Scientist: The target is a DUF1907 domain-containing protein from Strongyloidea, possibly a single domain of it: MGDLGVSAQPGPGEVVHIKCSQRIGKESFPQCIQESLARHYGQSCVSLAGIFALLRGNASVHIAPDFPDKSFRSREEFDQWLQIFNLSAPLICASVINSYDPGFGLRMHHTHCYSSHNDAGHFNNDITPETVEYEGWFTAAEKIYRID

The starting binder is a nanobody, numbered sequentially along its chain: DVQLVESGGGLVQPGGSLRLSCAASGRTSSIDAMGWFRQAPGKEREFVVAISRGGITVDAVSLEGRFTISRDNAKNTVYLQINSLRPEDTAVYYCASAEEFVPIGTLTSSNYDYWGQGTLVTVSS

Co-folded model of the target and the binder:
């Protein structure tokens, strides 16, 4: 049982404070972080967990708003209700980012966001690359295996 | 090879501000990360802030946002704006560069390939 419990990582408990403005590429903020981790750490598993805010700009999100007062008649009607929205800053997002999946079915990054309209959804990307501003706080985490 | 030259250090009063510069020369196209470390007398060198070529920044949370880095890629220069200076900010400030920007990896001095000579900042009345 060779590598039991060991992760190749920077020290736990350190917090990195990340800021950026203006998106140059197509990759989202969490995806850019994920790709840099993957390039640097190779097959060593390093996980970051953190919170980031979209401070300026707009984002595309999938949102499941509060259910309407009417019943859905079909799966298609429900799927149409789960839509992509354009949300304005500020948005607060919680994100887990992994450098490598050693076969556990980990998502390489997964981000949920919350808006001022009391919605919860999945962050896709900003849609305002010229004006976007992000601020986030991330820490290295022990490897967390998925249960679901 | 890469050469890094810091400038802008000096004597400043508590509560004041100072702007440091670091100019890179040589193989500057290979540089992704540029950052600042500092070393106070009798202390270990500590991370202050870093920036990628694309403008992503990482800083030390303990410095409470008083340190701001910016980068001019056309001039191969990074700047460190230090505000609300305190006596404990007295240190030699070092510029460093690396070929790869990795957010959490920027905290570790051994991940940087090239270093400047340092510029002294003294905060006293």
């Amino acid at each position: 049982m060779g590598d039991l419990g060991v992760s190749a990582q920077p020290g736990p408990g350190e917090v990195v404070h990340i800021k950026c403005s203006q998106r140059i590429g197509k990759e989202s903020f969490p995806q850019c972080i994920q790709e840099s981790l993957a390039r640097h750490y190779g097959q060593s598993c390093v996980s970051l967990a953190g919170i980031f805010a979209l401070l300026r700009g707009n984002a595309s999100v999938h949102i499941a708003p509060d259910f309407p007062d009417k019943s859905f008649r079909s799966r298609e009607e429900f799927d149409q209700w789960l839509q992509i929205f354009n949300l304005s800053a500020p948005l607060i997002c919680a994100s887990v980012i992994n450098s490598y999946d050693p076969g556990f079915g980990l998502r390489m990054h997964h981000t949920h966001c919350y808006s001022s309209h009391n919605d919860a959804g999945h962050f896709n990307n900003d849609i305002t690359p010229e004006t976007v501003e992000y601020e986030g706080w991330f820490t290295a985490a022990e490897k967390i295996y998925r249960i679901d | 090879d890469v050469q890094l030259v810091e400038s802008g250090g000096g004597l400043v009063q508590p509560g004041g501000s100072l702007r440091l510069s670091c100019a890179a020369s040589g193989r500057t196209s290979s540089i992704d990360a540029m950052g600042w470390f500092r070393q106070a007398p009798g202390k270990e060198r500590e991370f202050v802030v870093a920036i990628s070529r694309g403008g992503i920044t990482v800083d030390a949370v303990s410095l409470e946002g008083r340190f701001t880095i910016s980068r001019d890629n056309a001039k191969n220069t990074v700047y460190l704006q230090i505000n609300s200076l305190r006596p404990e900010d007295t240190a030699v400030y070092y510029c460093a560069s690396a070929e790869e920007f990795v957010p959490i990896g920027t905290l570790t001095s051994s991940n940087y390939d090239y270093w400047g000579q340092g510029t002294l900042v003294t905060v006293s009345s």

What does the site look like?

Colleague: The target offers a strand from V16 to S21, a helical face including L37, H40 and Y41, and loop residues such as P10 and E14. The binder's CDR2 runs along the strand, with T57 and D59 making backbone hydrogen bonds to target K19 and H17. CDR3 reaches both strand and helix. All structures and binding effects here are computed predictions, not measurements.

Scientist: Take I104T/L107R in CDR3. Binder I104 rests against target V16, L48 and A140, and L107 against V16. What happens?

Colleague: Predicted affinity rises sharply, and this candidate becomes the incumbent, the design to beat. T104 hydrogen-bonds to target Y41 and touches P10, Y41 and L48, while R107 forms a salt bridge with E14. Framework V61 also gains contact with target H17. Polar partners probably reward these side chains more than the hydrophobic contacts they replace, but the credit can't be divided between the mutations.

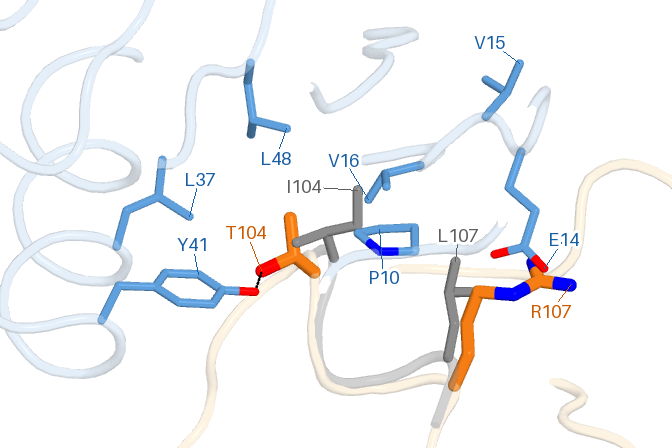
I104T/L107R near target E14, V16, Y41 and L48, with old side chains gray, new ones orange and target residues blue. Dashes in these pictures mark polar contacts in a single prediction; some don't hold up in repeat predictions, and the text doesn't count them.

Scientist: With both carried forward, what about V58Y? That CDR2 valine sits against target V16 and I18.

Colleague: The modelled interaction gets much weaker. No reliable binding arrangement emerges, so there are no new contacts to read. Valine suits an extended strand and fits compactly against hydrophobic neighbours, whereas tyrosine may be too bulky.

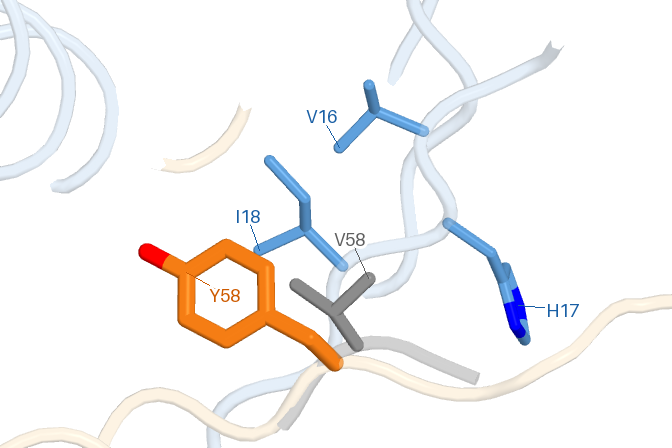
V58Y beside target V16, H17 and I18.

Scientist: Next door is D59S. The aspartate lies against target H17 and hydrogen-bonds to it, in addition to their backbone pairing.

Colleague: That is expected to reduce affinity greatly, and the binder's placement becomes uncertain. Serine could still pair through its backbone, so I infer that the carboxylate matters, as a partner for H17 and a negative charge near target K19.

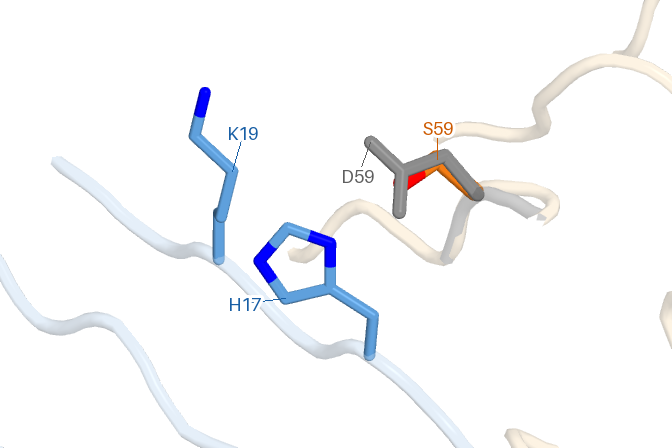
D59S with target H17 and K19.

Scientist: How does E100Y fare? This CDR3 glutamate touches target H40 and forms a hydrogen bond with it.

Colleague: It is far less likely to bind, by the model, which cannot settle on a complex. An acid plausibly suits the helix around H40 and R39, and tyrosine gives up that charge.

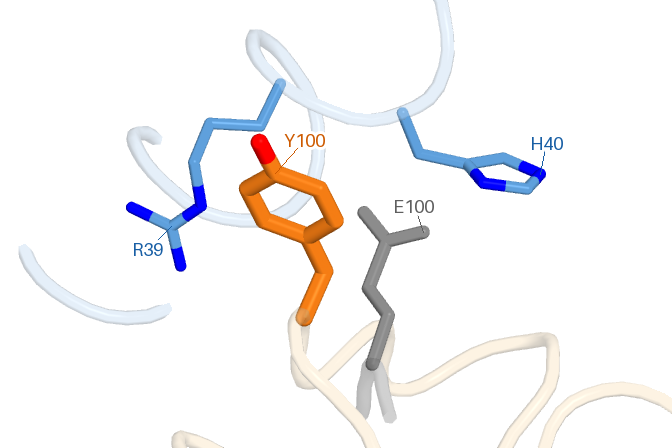
E100Y near target R39 and H40.

Scientist: And I56Q, where the binder's isoleucine leans on target C20?

Colleague: Predicted affinity falls steeply, with no dependable docking. Cysteine is a fairly nonpolar neighbour, and a flexible amide probably covers it less well than a branched hydrocarbon does.

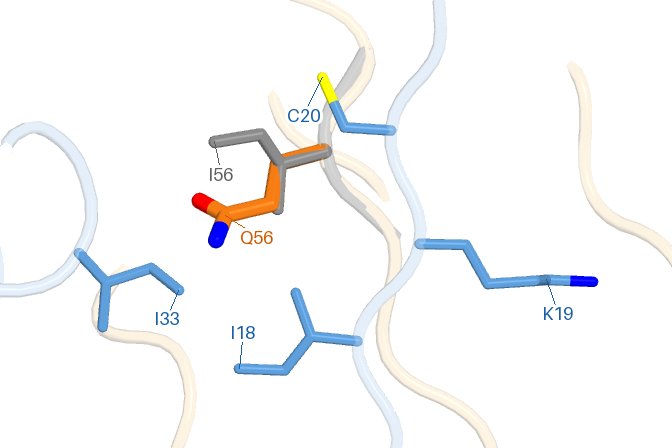
I56Q laid onto the earlier design's pose, near target I18, K19, C20 and I33.

Scientist: Consider P103E/R107K. Binder P103 contacts target I18, and R107 has its salt bridge to E14.

Colleague: The pair is predicted to be very damaging, and the binding geometry is unresolved. Glutamate would put a charge by hydrophobic I18 and remove proline's restraint on the loop. Lysine stays positive but lacks arginine's broad hydrogen-bonding group. Either change could be responsible.

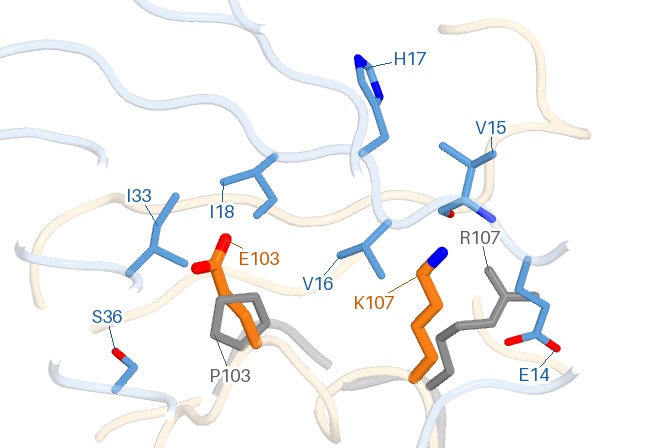
P103E/R107K laid onto the earlier design's pose, with target E14, V16 and I18.

Scientist: What if the isoleucine against target C20 becomes aromatic, with I56Y?

Colleague: The modelled interaction weakens greatly, leaving no trustworthy fit. Tyrosine has plenty of nonpolar surface, so taken with glutamine, this suggests that shape matters as well as hydrophobicity.

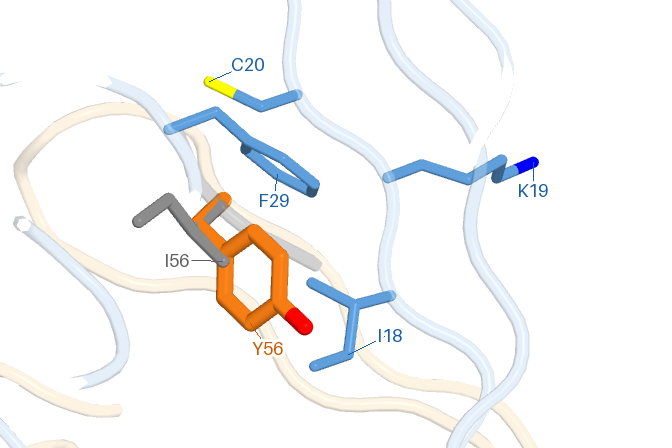
I56Y laid onto the earlier design's pose, among target I18, K19, C20 and F29.

Scientist: Then V58H/R107Y? These replace the valine against target V16 and I18 and the arginine paired with E14.

Colleague: This candidate is much less likely to bind, by the model, and finds no convincing position. Histidine brings a polar ring to a hydrophobic spot, and tyrosine cannot make a salt bridge. Both are plausible costs that this pair doesn't separate.

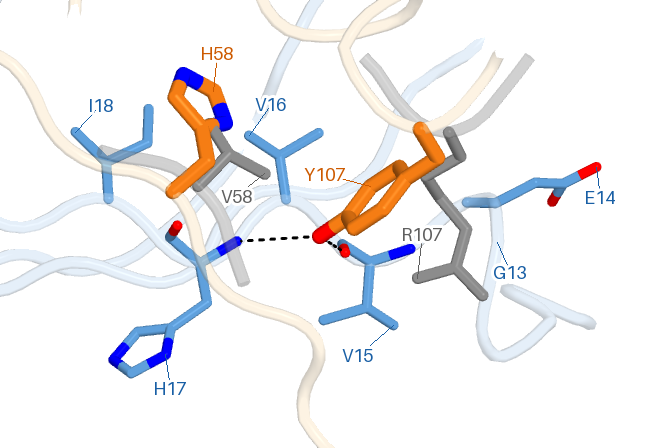
V58H/R107Y along target E14, V16, H17 and I18.

Scientist: What about F101Y/R107D? Binder F101 only grazes target S36, while R107 engages E14.

Colleague: Predicted affinity drops a long way, and the complex is poorly defined. Aspartate would face E14 with a like charge, making repulsion the natural suspect. The added hydroxyl at 101 looks milder, but its own effect is unknown.

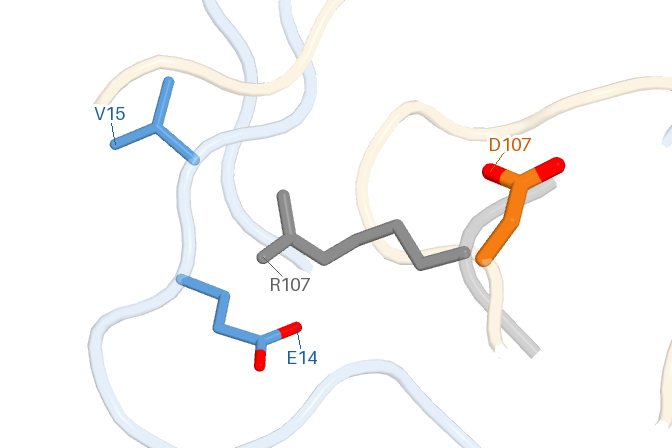
R107D, from the F101Y/R107D candidate, laid onto the earlier design's pose by target E14 and V15.

Scientist: Suppose we take F101G/V102K. Beside that lightly touching phenylalanine, binder V102 nestles against target L37 and H40.

Colleague: That is expected to reduce affinity severely, with no credible bound structure. Lysine would bring a long, charged chain to a partly hydrophobic helix face. Glycine might also loosen CDR3, since a ring with little target contact can still support its own loop.

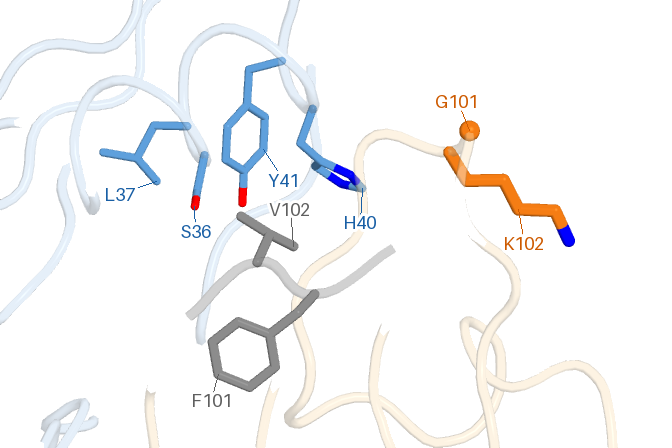
F101G/V102K laid onto the earlier design's pose, facing target S36, L37, H40 and Y41.

Scientist: How about E100V/G105L? The glutamate hydrogen-bonds to target H40, and binder G105 has no consistent contact.

Colleague: Together they are predicted to be highly damaging, and the binder's orientation is unclear. Valine, like tyrosine earlier, removes the acid at 100, which may be explanation enough. We can't tell what leucine at 105 would do alone.

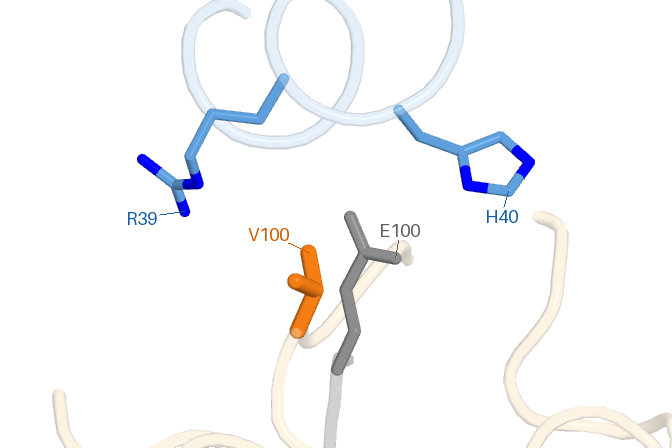
E100V, from the E100V/G105L candidate, near target R39 and H40.

Scientist: In CDR2 there is G54D. The glycine just brushes target I24.

Colleague: It is predicted to be tolerated, with essentially no change, so the incumbent stays. D54 only skims target Q22 and I24. The position seems peripheral enough to accept a charge without gaining a useful partner.

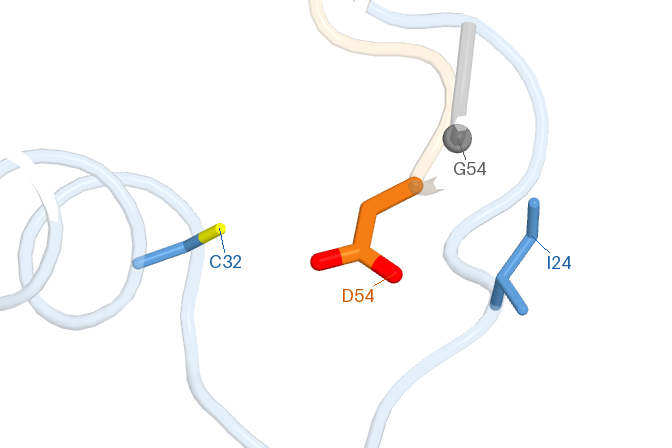
G54D with target I24 and C32.

Scientist: What does D59Y do to the position that hydrogen-bonds with target H17?

Colleague: The modelled interaction becomes far weaker, and no particular docking stands out. Small serine and large tyrosine both offer a hydroxyl and both fare poorly, which points to the missing carboxylate more than to size.

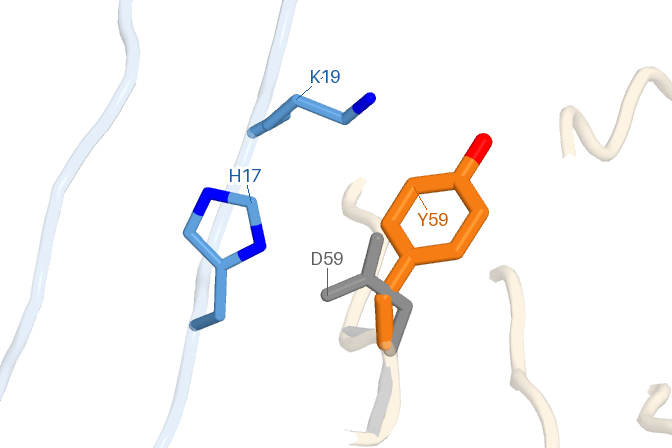
D59Y laid onto the earlier design's pose, next to target H17 and K19.

Scientist: And I56N, a shorter amide in place of the isoleucine touching target C20?

Colleague: Predicted affinity falls heavily, again without a reliable placement. Asparagine is near isoleucine in size, so its polarity is a likely problem. All three replacements fit a preference for a compact aliphatic side chain here.

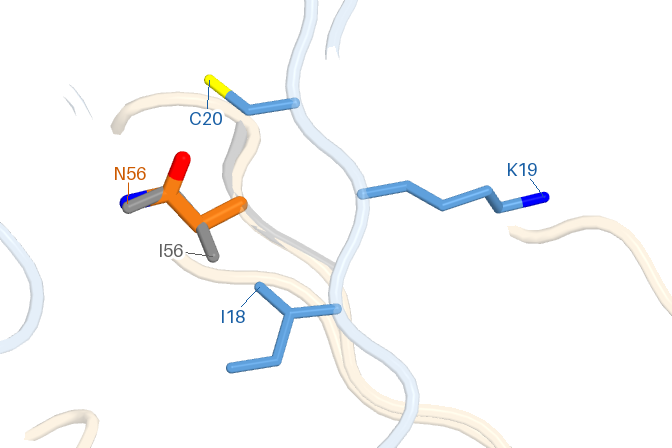
I56N laid onto the earlier design's pose, beside target I18, K19 and C20.

Scientist: Take V58L/D59H, changing the binder's contacts with target V16 and I18 and with H17 together.

Colleague: It is far less likely to bind, by the model, and the interface can't be described with confidence. Losing D59 could account for that, as in the single mutations. Leucine preserves hydrophobicity at 58, and it isn't clear that it adds any harm.

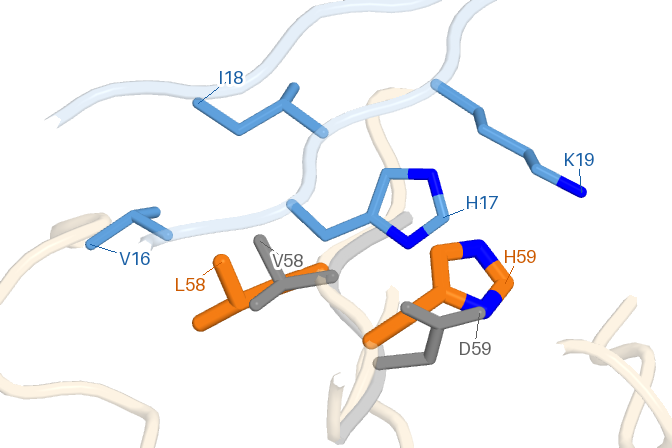
V58L/D59H along target V16, H17, I18 and K19.

Scientist: What about G105V by itself? That CDR3 glycine makes no lasting contact with the target.

Colleague: It is expected to enhance affinity, and it joins I104T/L107R in the incumbent. V105 now lies against target H40, although binder V102 loses its contact with L37. Valine probably adds useful nonpolar surface against the histidine ring and may stiffen the loop. The earlier candidate with leucine here also lacked E100, and leucine is larger, so the results don't conflict.

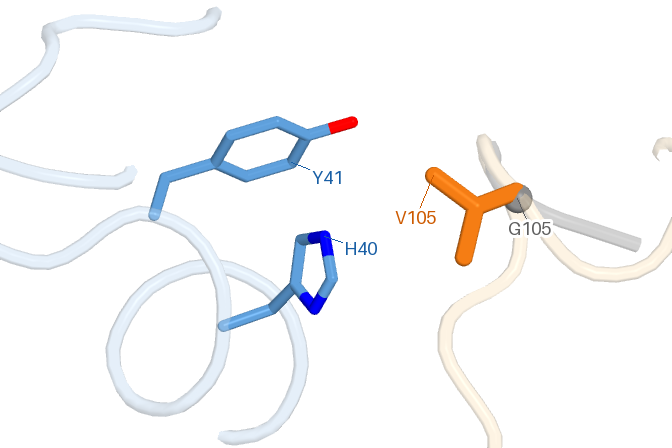
G105V with target H40 and Y41.

Scientist: On that background, how does T106V fare? The binder's threonine has no regular target partner.

Colleague: Predicted affinity is about unchanged, and the incumbent keeps T106. V106 doesn't engage the target either, though R107 loses its close packing with E14. Extra hydrophobicity presumably earns little with nothing to cover.

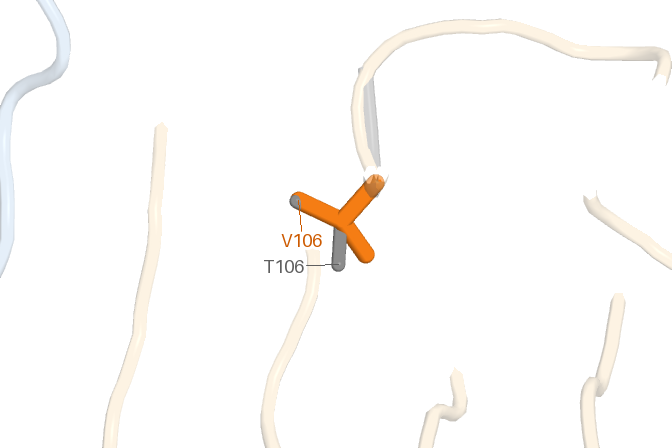
T106V, with no target residue close enough to be drawn.

Scientist: Which design comes out best overall?

Colleague: It is I104T/G105V/L107R: DVQLVESGGGLVQPGGSLRLSCAASGRTSSIDAMGWFRQAPGKEREFVVAISRGGITVDAVSLEGRFTISRDNAKNTVYLQINSLRPEDTAVYYCASAEEFVPTVTRTSSNYDYWGQGTLVTVSS

Its predicted affinity is far above that of the starting nanobody, though the modelled interface is only moderately confident.

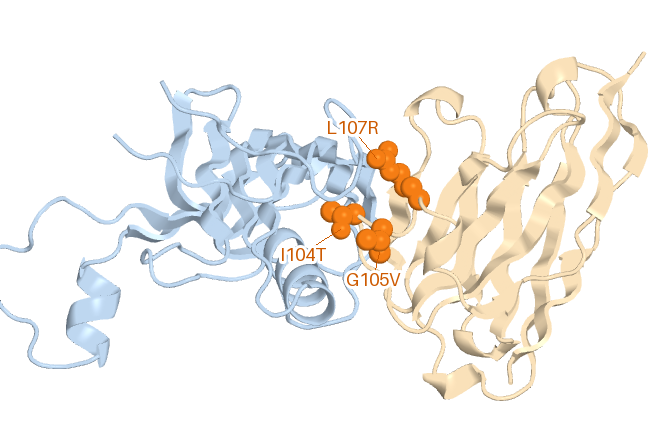
The whole final complex, with the target pale blue, the binder pale orange and side chains that differ from the start as orange spheres.

Scientist: So what does this target want from a binder?

Colleague: The predictions favor a CDR2 that pairs with the target strand, through the backbones of T57 and D59. They favor compact hydrophobic side chains at 56 and 58, against target C20 and V16, and aspartate at 59, which in the best design both hydrogen-bonds to H17 and forms a salt bridge with K19. Framework V61 adds contact with H17.

In CDR3, they favor valines at 102 and 105 against target H40, proline at 103 against I18, threonine at 104 to hydrogen-bond with Y41, and arginine at 107 for E14 and the V15 backbone. Evidence for 102, 103, 104 and 107 comes only from paired mutations. E100 also looks worth keeping, although its H40 contact doesn't persist in the best design, so contacts alone don't explain its role.

Positions 54 and 106 accept the changes tried without predicted benefit. The predictions argue against aromatic bulk at 56 or 58, amides at 56, and removing the acids at 59 or 100. More tentatively, they argue against charges at 102 or 103 and against giving up the arginine that faces E14.